Designing a minibinder for a phosphotransferase EIIB protein

The target is the phosphotransferase system EIIB component type 2/3 domain-containing protein from Eubacteriales.

Target sequence: MLKIIVVCGMGLGSSHYISMNVIDILKSHEIHANVENCDLLSAFSKEGHIFIGADYFMEQLEDQPFKVCLDDLFDKEELEKKLLEAVDSFYESN

Starting binder sequence: SSPEERIIELIREELPPDQYRELKIIVRQLAANLDKMRGVIEFMLNVVKGSPGPDPTLIRVYERILEILN

Nothing here comes from measurement: every structure and every outcome is a computed prediction.

Design 1. Q: In the starting binder, our first baseline, L30 in helix 2 rests against target F74, and L58 in helix 4 against target L12. Do L30G and L58G together reduce affinity? A: Yes, predicted affinity falls sharply, and no reliable bound structure emerges. Glycine removes both hydrophobic side chains and tends to loosen helices, so either replacement could be responsible.

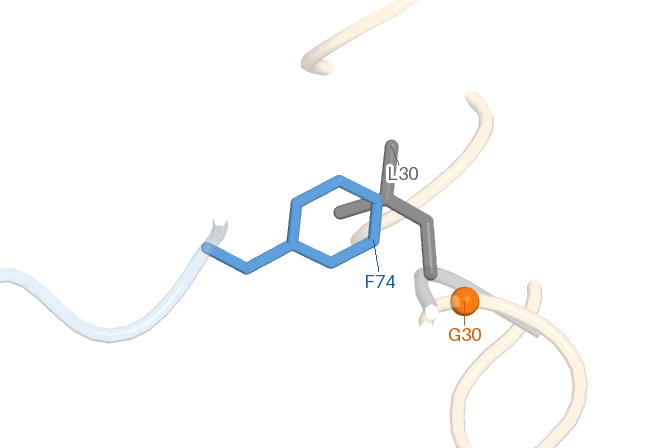
L30G beside target F74, with the old side chain in gray, the new residue in orange and the target in blue. Each close-up shows one of several predicted models, with close polar atoms joined by dashes; some don't hold up in repeat predictions, and the text doesn't count them.

Design 2. Q: Binder L23 in helix 2 touches target L12, while F43 in helix 3 lies across the target's helical residues H16, Y17 and M20. Is binding enhanced by L23F with F43L? A: No, predicted binding is greatly diminished, and the binder's placement becomes uncertain. The added ring may crowd one site, or the smaller leucine may leave the other underfilled.

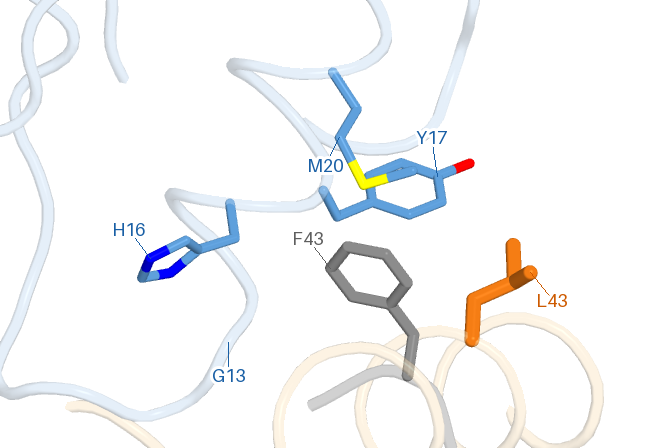
F43L with target G13, H16, Y17 and M20.

Design 3. Q: Binder K36 in helix 3 leans on target F74 and hydrogen-bonds to its backbone. Does K36F improve complementarity? A: Yes, modelled binding improves, and this design becomes the baseline. F36 gives up the hydrogen bond but touches both Y17 and F74 of the target. A ring between two aromatic side chains probably buries enough nonpolar surface to outweigh that loss.

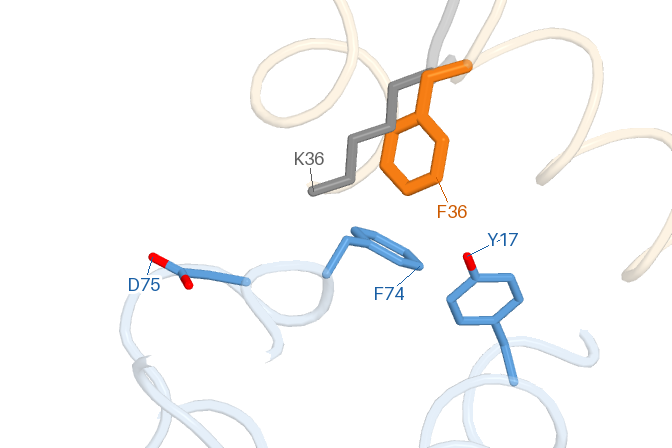
K36F with target Y17, F74 and D75.

Design 4. Q: Binder E22 in helix 2 meets a target loop, touching G9 and hydrogen-bonding to the backbone of M10. Suppose we introduce E22Y: what happens to binding? A: Predicted binding decreases steeply, with no dependable model of the complex. A carboxylate is well suited to accepting a bond from a backbone NH, and the bulky tyrosine probably cannot reproduce that geometry.

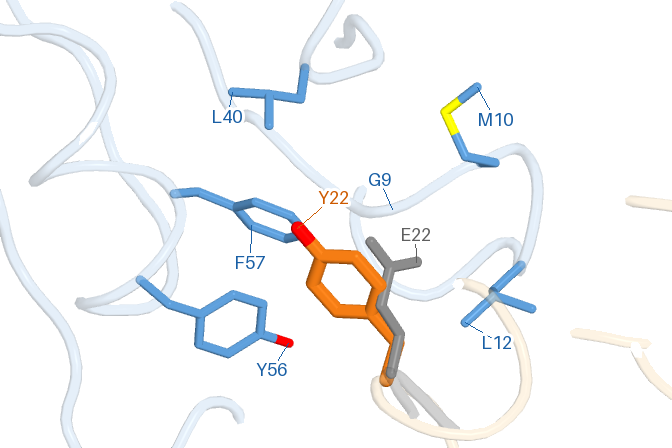
E22Y, overlaid on the baseline pose, with target G9, M10, L12, Y56 and F57.

Design 5. Q: Binder L30 sits against the ring of target F74. Does L30D reduce affinity? A: Yes, computed affinity is much lower, and the binder has no well-defined position on the target. Because this replacement comes alone, the loss belongs to position 30. Aspartate is costly to bury beside a nonpolar ring and favors helices less than leucine does, either of which could explain it.

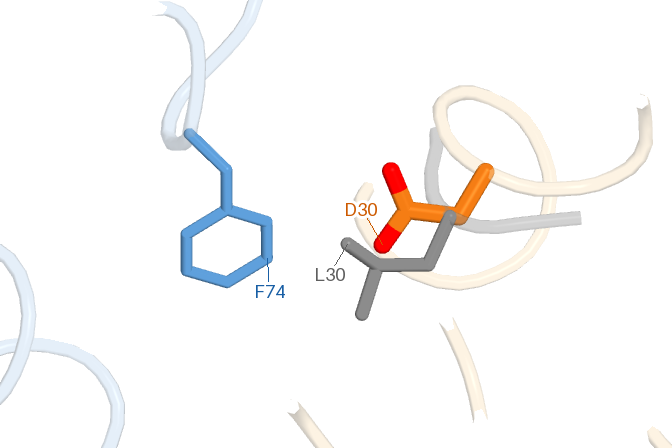
L30D beside target F74.

Design 6. Q: Binder E22 holds the target loop at G9 and M10, and binder F43 covers target H16, Y17 and M20. Is binding enhanced by E22F with F43V? A: No, it is predicted to be far weaker, and no convincing complex forms in the model. Phenylalanine cannot make glutamate's hydrogen bond, which echoes design 4, although the short valine at 43 may contribute too.

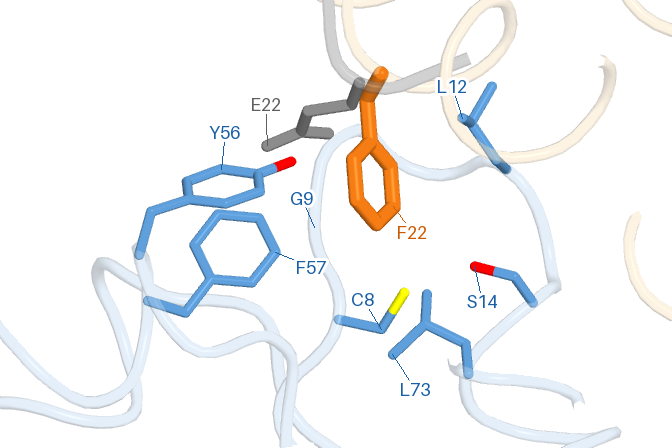
E22F with target G9, L12, S14, Y56 and F57.

Design 7. Q: Binder I26 in helix 2 contacts target F74, while V48 in helix 3 only grazes target G11, L12 and G13. Do I26W and V48A improve complementarity? A: No, modelled binding worsens greatly, leaving no trustworthy contacts to inspect. Tryptophan may be too large for the space beside F74, but its effect cannot be separated from that of trimming V48.

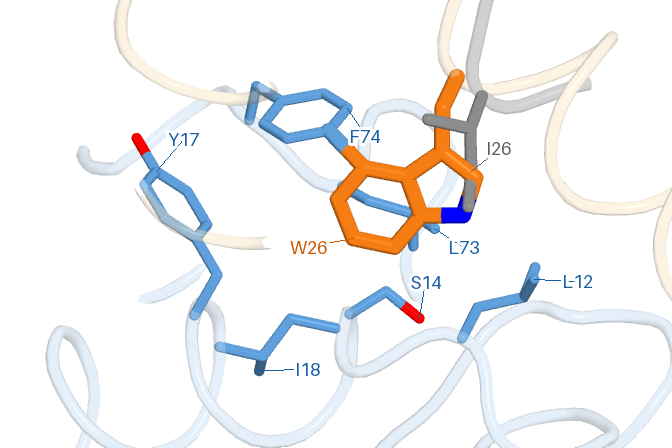
I26W with target L12, S14, Y17, L73 and F74.

Design 8. Q: Binder I26 and F43 make nonpolar contacts, the first with target F74 and the second with target H16, Y17 and M20. If we introduce I26Y and F43N, what happens to binding? A: Expected binding drops a long way, and the docking is unresolved. Both replacements put polar groups where hydrocarbon sits in the baseline, and both change the side chain's shape, so either might spoil the fit.

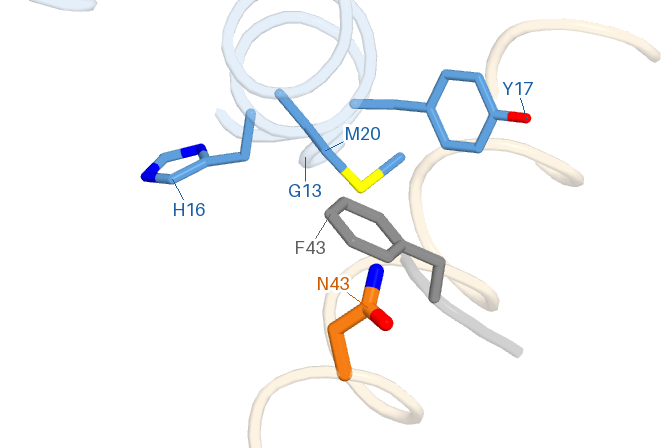
F43N, overlaid on the baseline pose, with target G13, H16, Y17 and M20.

Design 9. Q: In binder helix 4, L58 touches target L12 and Y62 hydrogen-bonds to that residue's backbone. Do L58I and Y62F reduce affinity? A: Yes, they reduce predicted affinity. Both new side chains contact L12, and binder M44 and V48 join them, while binder Q19 loses its contact there. Phenylalanine lacks tyrosine's hydroxyl, so the missing hydrogen bond is a plausible cause, though the branching of isoleucine may also matter.

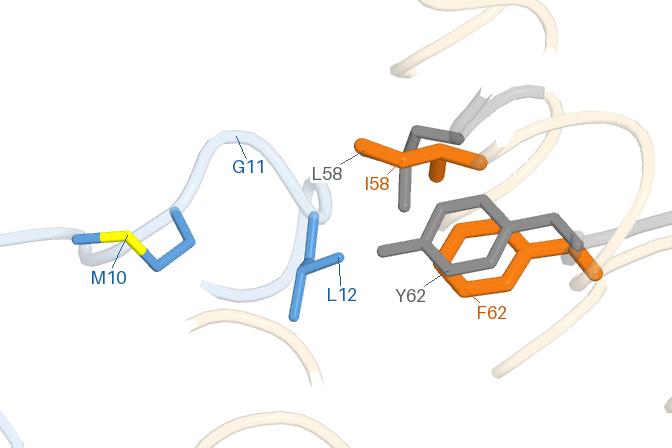
L58I and Y62F with target M10, G11 and L12.

Design 10. Q: Binder Q19 in helix 2 hydrogen-bonds to the backbone of target M10 and, like binder L58, touches target L12. Is binding enhanced by Q19Y with L58V? A: No, computed binding is diminished. Y19 lies against M10 and L12, V58 still reaches L12, and binder V48 and Y62 gain packing there. These contacts apparently fail to offset the lost hydrogen bond, the shorter side chain at 58, or both.

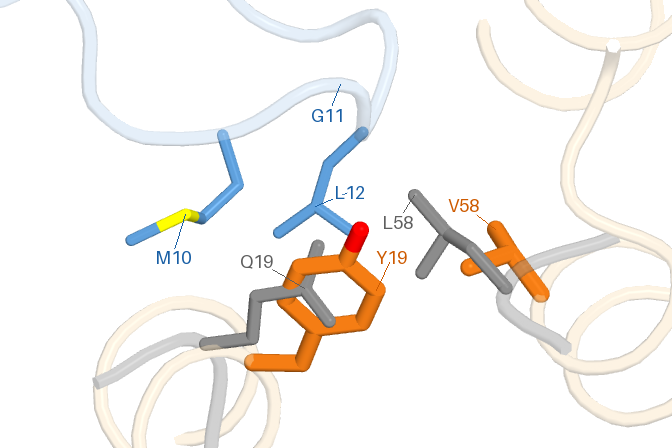
Q19Y and L58V with target M10, G11 and L12.

Design 11. Q: Binder I11 in helix 1 and I41 in helix 3 have no consistent contact with the target. Do I11A and I41F improve complementarity? A: Predicted binding does improve, and both replacements join K36F in the baseline. Neither new residue settles against the target, so direct contacts do not explain the gain. One smaller and one larger side chain might adjust how the binder's own helices fit together.

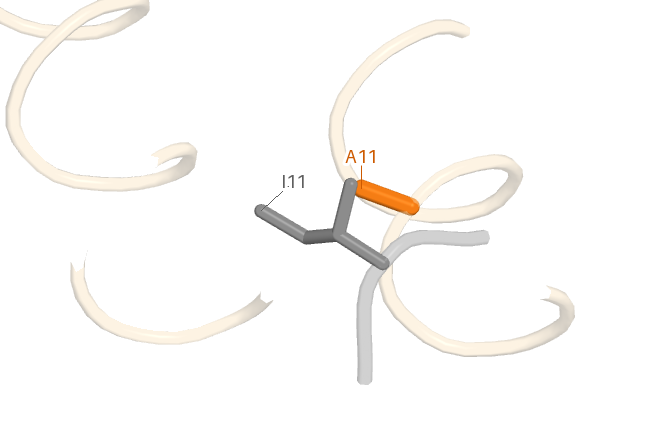
I11A, with no target residue near enough to be drawn.

Design 12. Q: Binder Q19 bonds to the backbone of target M10 and touches M10 and L12, while binder V48 brushes target G11 and L12. In helix 2, Q29 hydrogen-bonds to the backbone of target D71 and L73 and rests on D72. What happens to binding with Q19A, Q29V and V48T? A: It decreases heavily in the prediction, which yields no credible bound arrangement. Alanine and valine have no side-chain groups for hydrogen bonding, so the binder may lose its hold on two target loops at once.

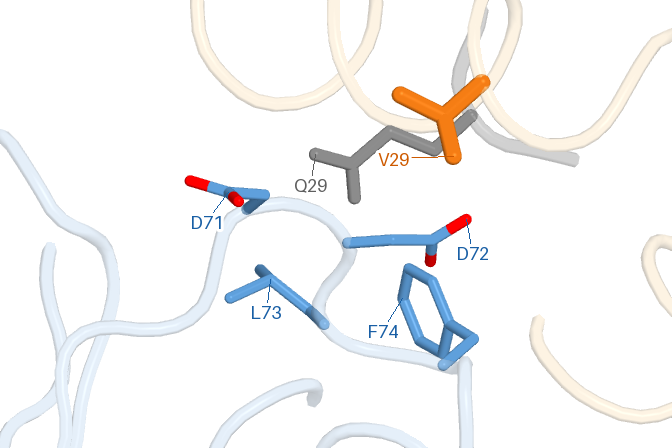
Q29V, overlaid on the baseline pose, with target D71, D72, L73 and F74.

Design 13. Q: Along binder helix 2, D18 touches target M10, and I26 and L30 both meet target F74. Do D18W, I26E and L30F reduce affinity? A: Yes, expected affinity is far lower, and the binder cannot be placed with confidence. A charge and a larger side chain beside F74 could disrupt that nonpolar patch, though the tryptophan at 18 cannot be ruled out.

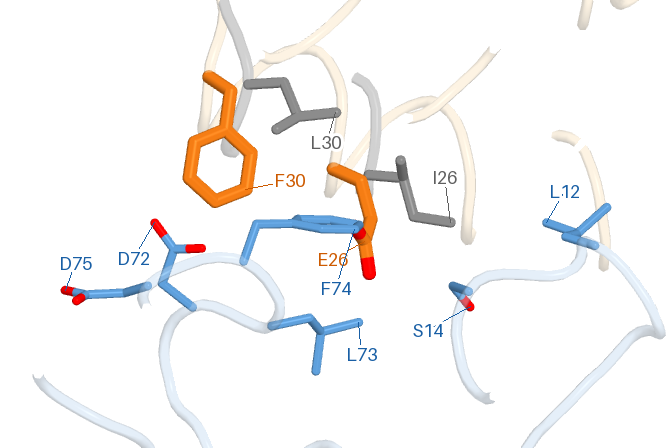
I26E and L30F, overlaid on the baseline pose, with target L12, S14, L73 and F74.

Design 14. Q: Binder Q19 and E22 both bond to the backbone of target M10 and touch M10 and L12, with E22 also reaching G9. M44 in helix 3 covers target G13 and S14. Is binding enhanced by Q19N, E22R and M44R? A: No, modelled binding is severely diminished, and the complex is poorly defined. Reversing the charge at 22 probably breaks its backbone bond, while the arginine at 44 and the shorter amide at 19 may add to the damage.

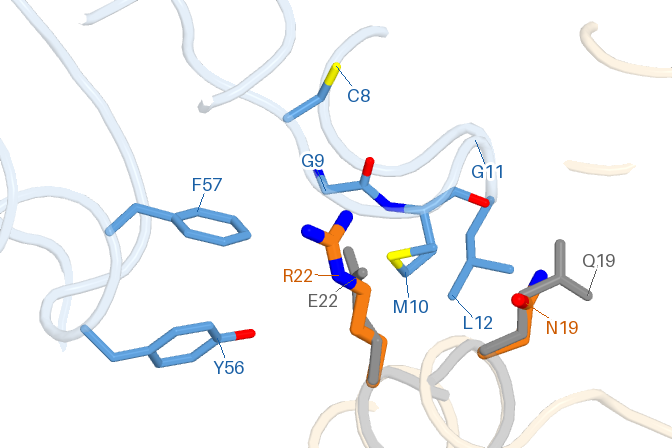
E22R and Q19N, overlaid on the baseline pose, with target G9, M10, G11 and L12.

Design 15. Q: Binder Q19 lies against target M10 and L12, hydrogen-bonded to the M10 backbone. Does Q19K alone improve complementarity? A: No, predicted binding becomes much worse. K19 still touches both residues, but the hydrogen bond is gone. Losing that bond, or adding a positive charge, seems costly in this particular sequence.

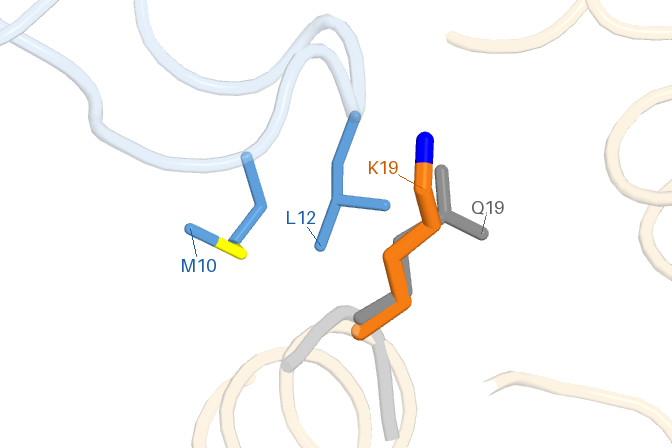
Q19K with target M10 and L12.

Design 16. Q: Binder D18 touches target M10, binder Q19 bonds to M10 and touches it and L12, and N33 in a binder loop makes no lasting target contact. If we combine D18P, Q19K and N33D, what happens to binding? A: Predicted binding increases, and all three replacements enter the baseline. P18 touches M10, and K19 touches M10 and L12, still without the hydrogen bond. Since Q19K alone is harmful, D18P, N33D or both must make the difference, although the contacts do not show how. Proline near the start of helix 2 might steady the local backbone.

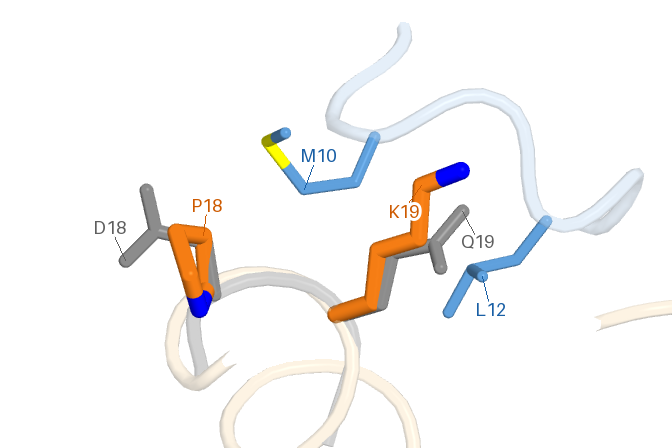
Q19K and D18P with target M10 and L12.

Design 17. Q: Binder L23 nestles against target L12. Does L23A reduce affinity? A: Yes, it lowers computed affinity. A23 scarcely reaches L12, and binder I26 now makes contact there instead. That substitute apparently does not make up for the nonpolar surface lost with leucine.

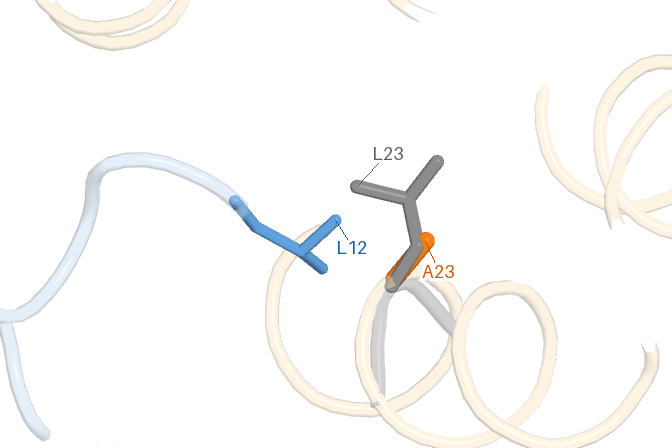
L23A beside target L12.

Design 18. Q: Binder I26 and L30 share target F74, and binder F43 spans target H16, Y17 and M20. Is binding enhanced by I26F, L30D and F43K? A: No, predicted binding is drastically diminished, with no clear binding mode. L30D is already very damaging alone in design 5, so this result says little about the separate effects of a ring at 26 or a charge at 43.

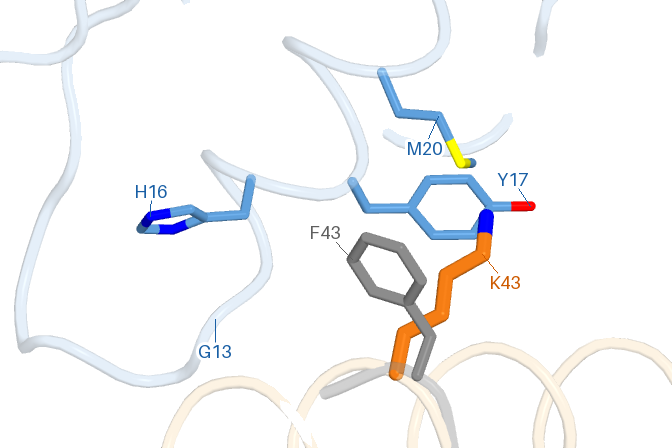
F43K, overlaid on the baseline pose, with target G13, H16, Y17 and M20.

The best design overall is design 16, which carries I11A, D18P, Q19K, N33D, K36F and I41F. It is predicted to bind far better than the starting binder, and its interface is modelled with confidence.

Final binder sequence: SSPEERIIELAREELPPPKYRELKIIVRQLAADLDFMRGVFEFMLNVVKGSPGPDPTLIRVYERILEILN

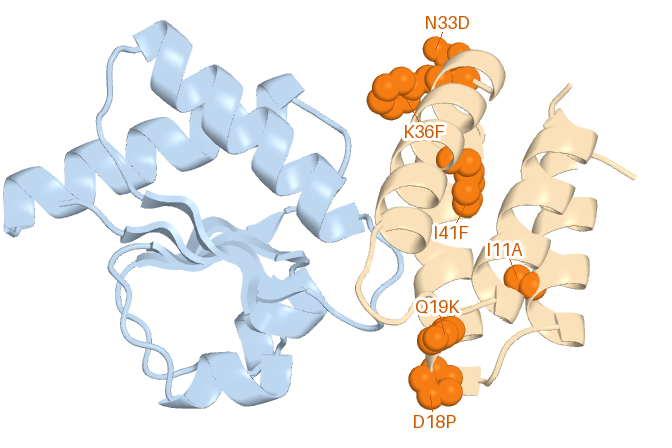
The final complex, with the target in pale blue, the binder in pale orange and the side chains that differ from the start as orange spheres.

So what does this target want from a binder? The predictions favor well-fitted nonpolar side chains around its F74, Y17 and L12. Binder I26 and L30 meet F74, while F36 and V40 bridge F74 and Y17, and phenylalanine at 36 is the only gain traced to a single replacement. Binder L23 and L58 supply aliphatic packing for target L12. Binder F43, M44 and V47 cover the target's surface from G13 to M20, and binder I25 rests on target Y56, although positions 25, 40 and 47 are never varied.

The predictions also favor keeping polar side chains that bond to the backbone of the target's loops: binder E22 to M10, Q29 to D71 and L73, and Y62 to L12. Of these, only E22 is tested alone. The bond from position 19 can be spared, but lysine there is favored only in the company of D18P and N33D. Positions without steady target contact deserve attention too, as the I11A and I41F pair shows.

The predictions argue most directly against aspartate at 30, tyrosine at 22 and alanine at 23. Aromatic or charged residues at 26, and all the replacements tried at 43, also fare badly, though always alongside other changes. Extra packing on target L12 does not rescue the designs that gain it while giving up a backbone hydrogen bond.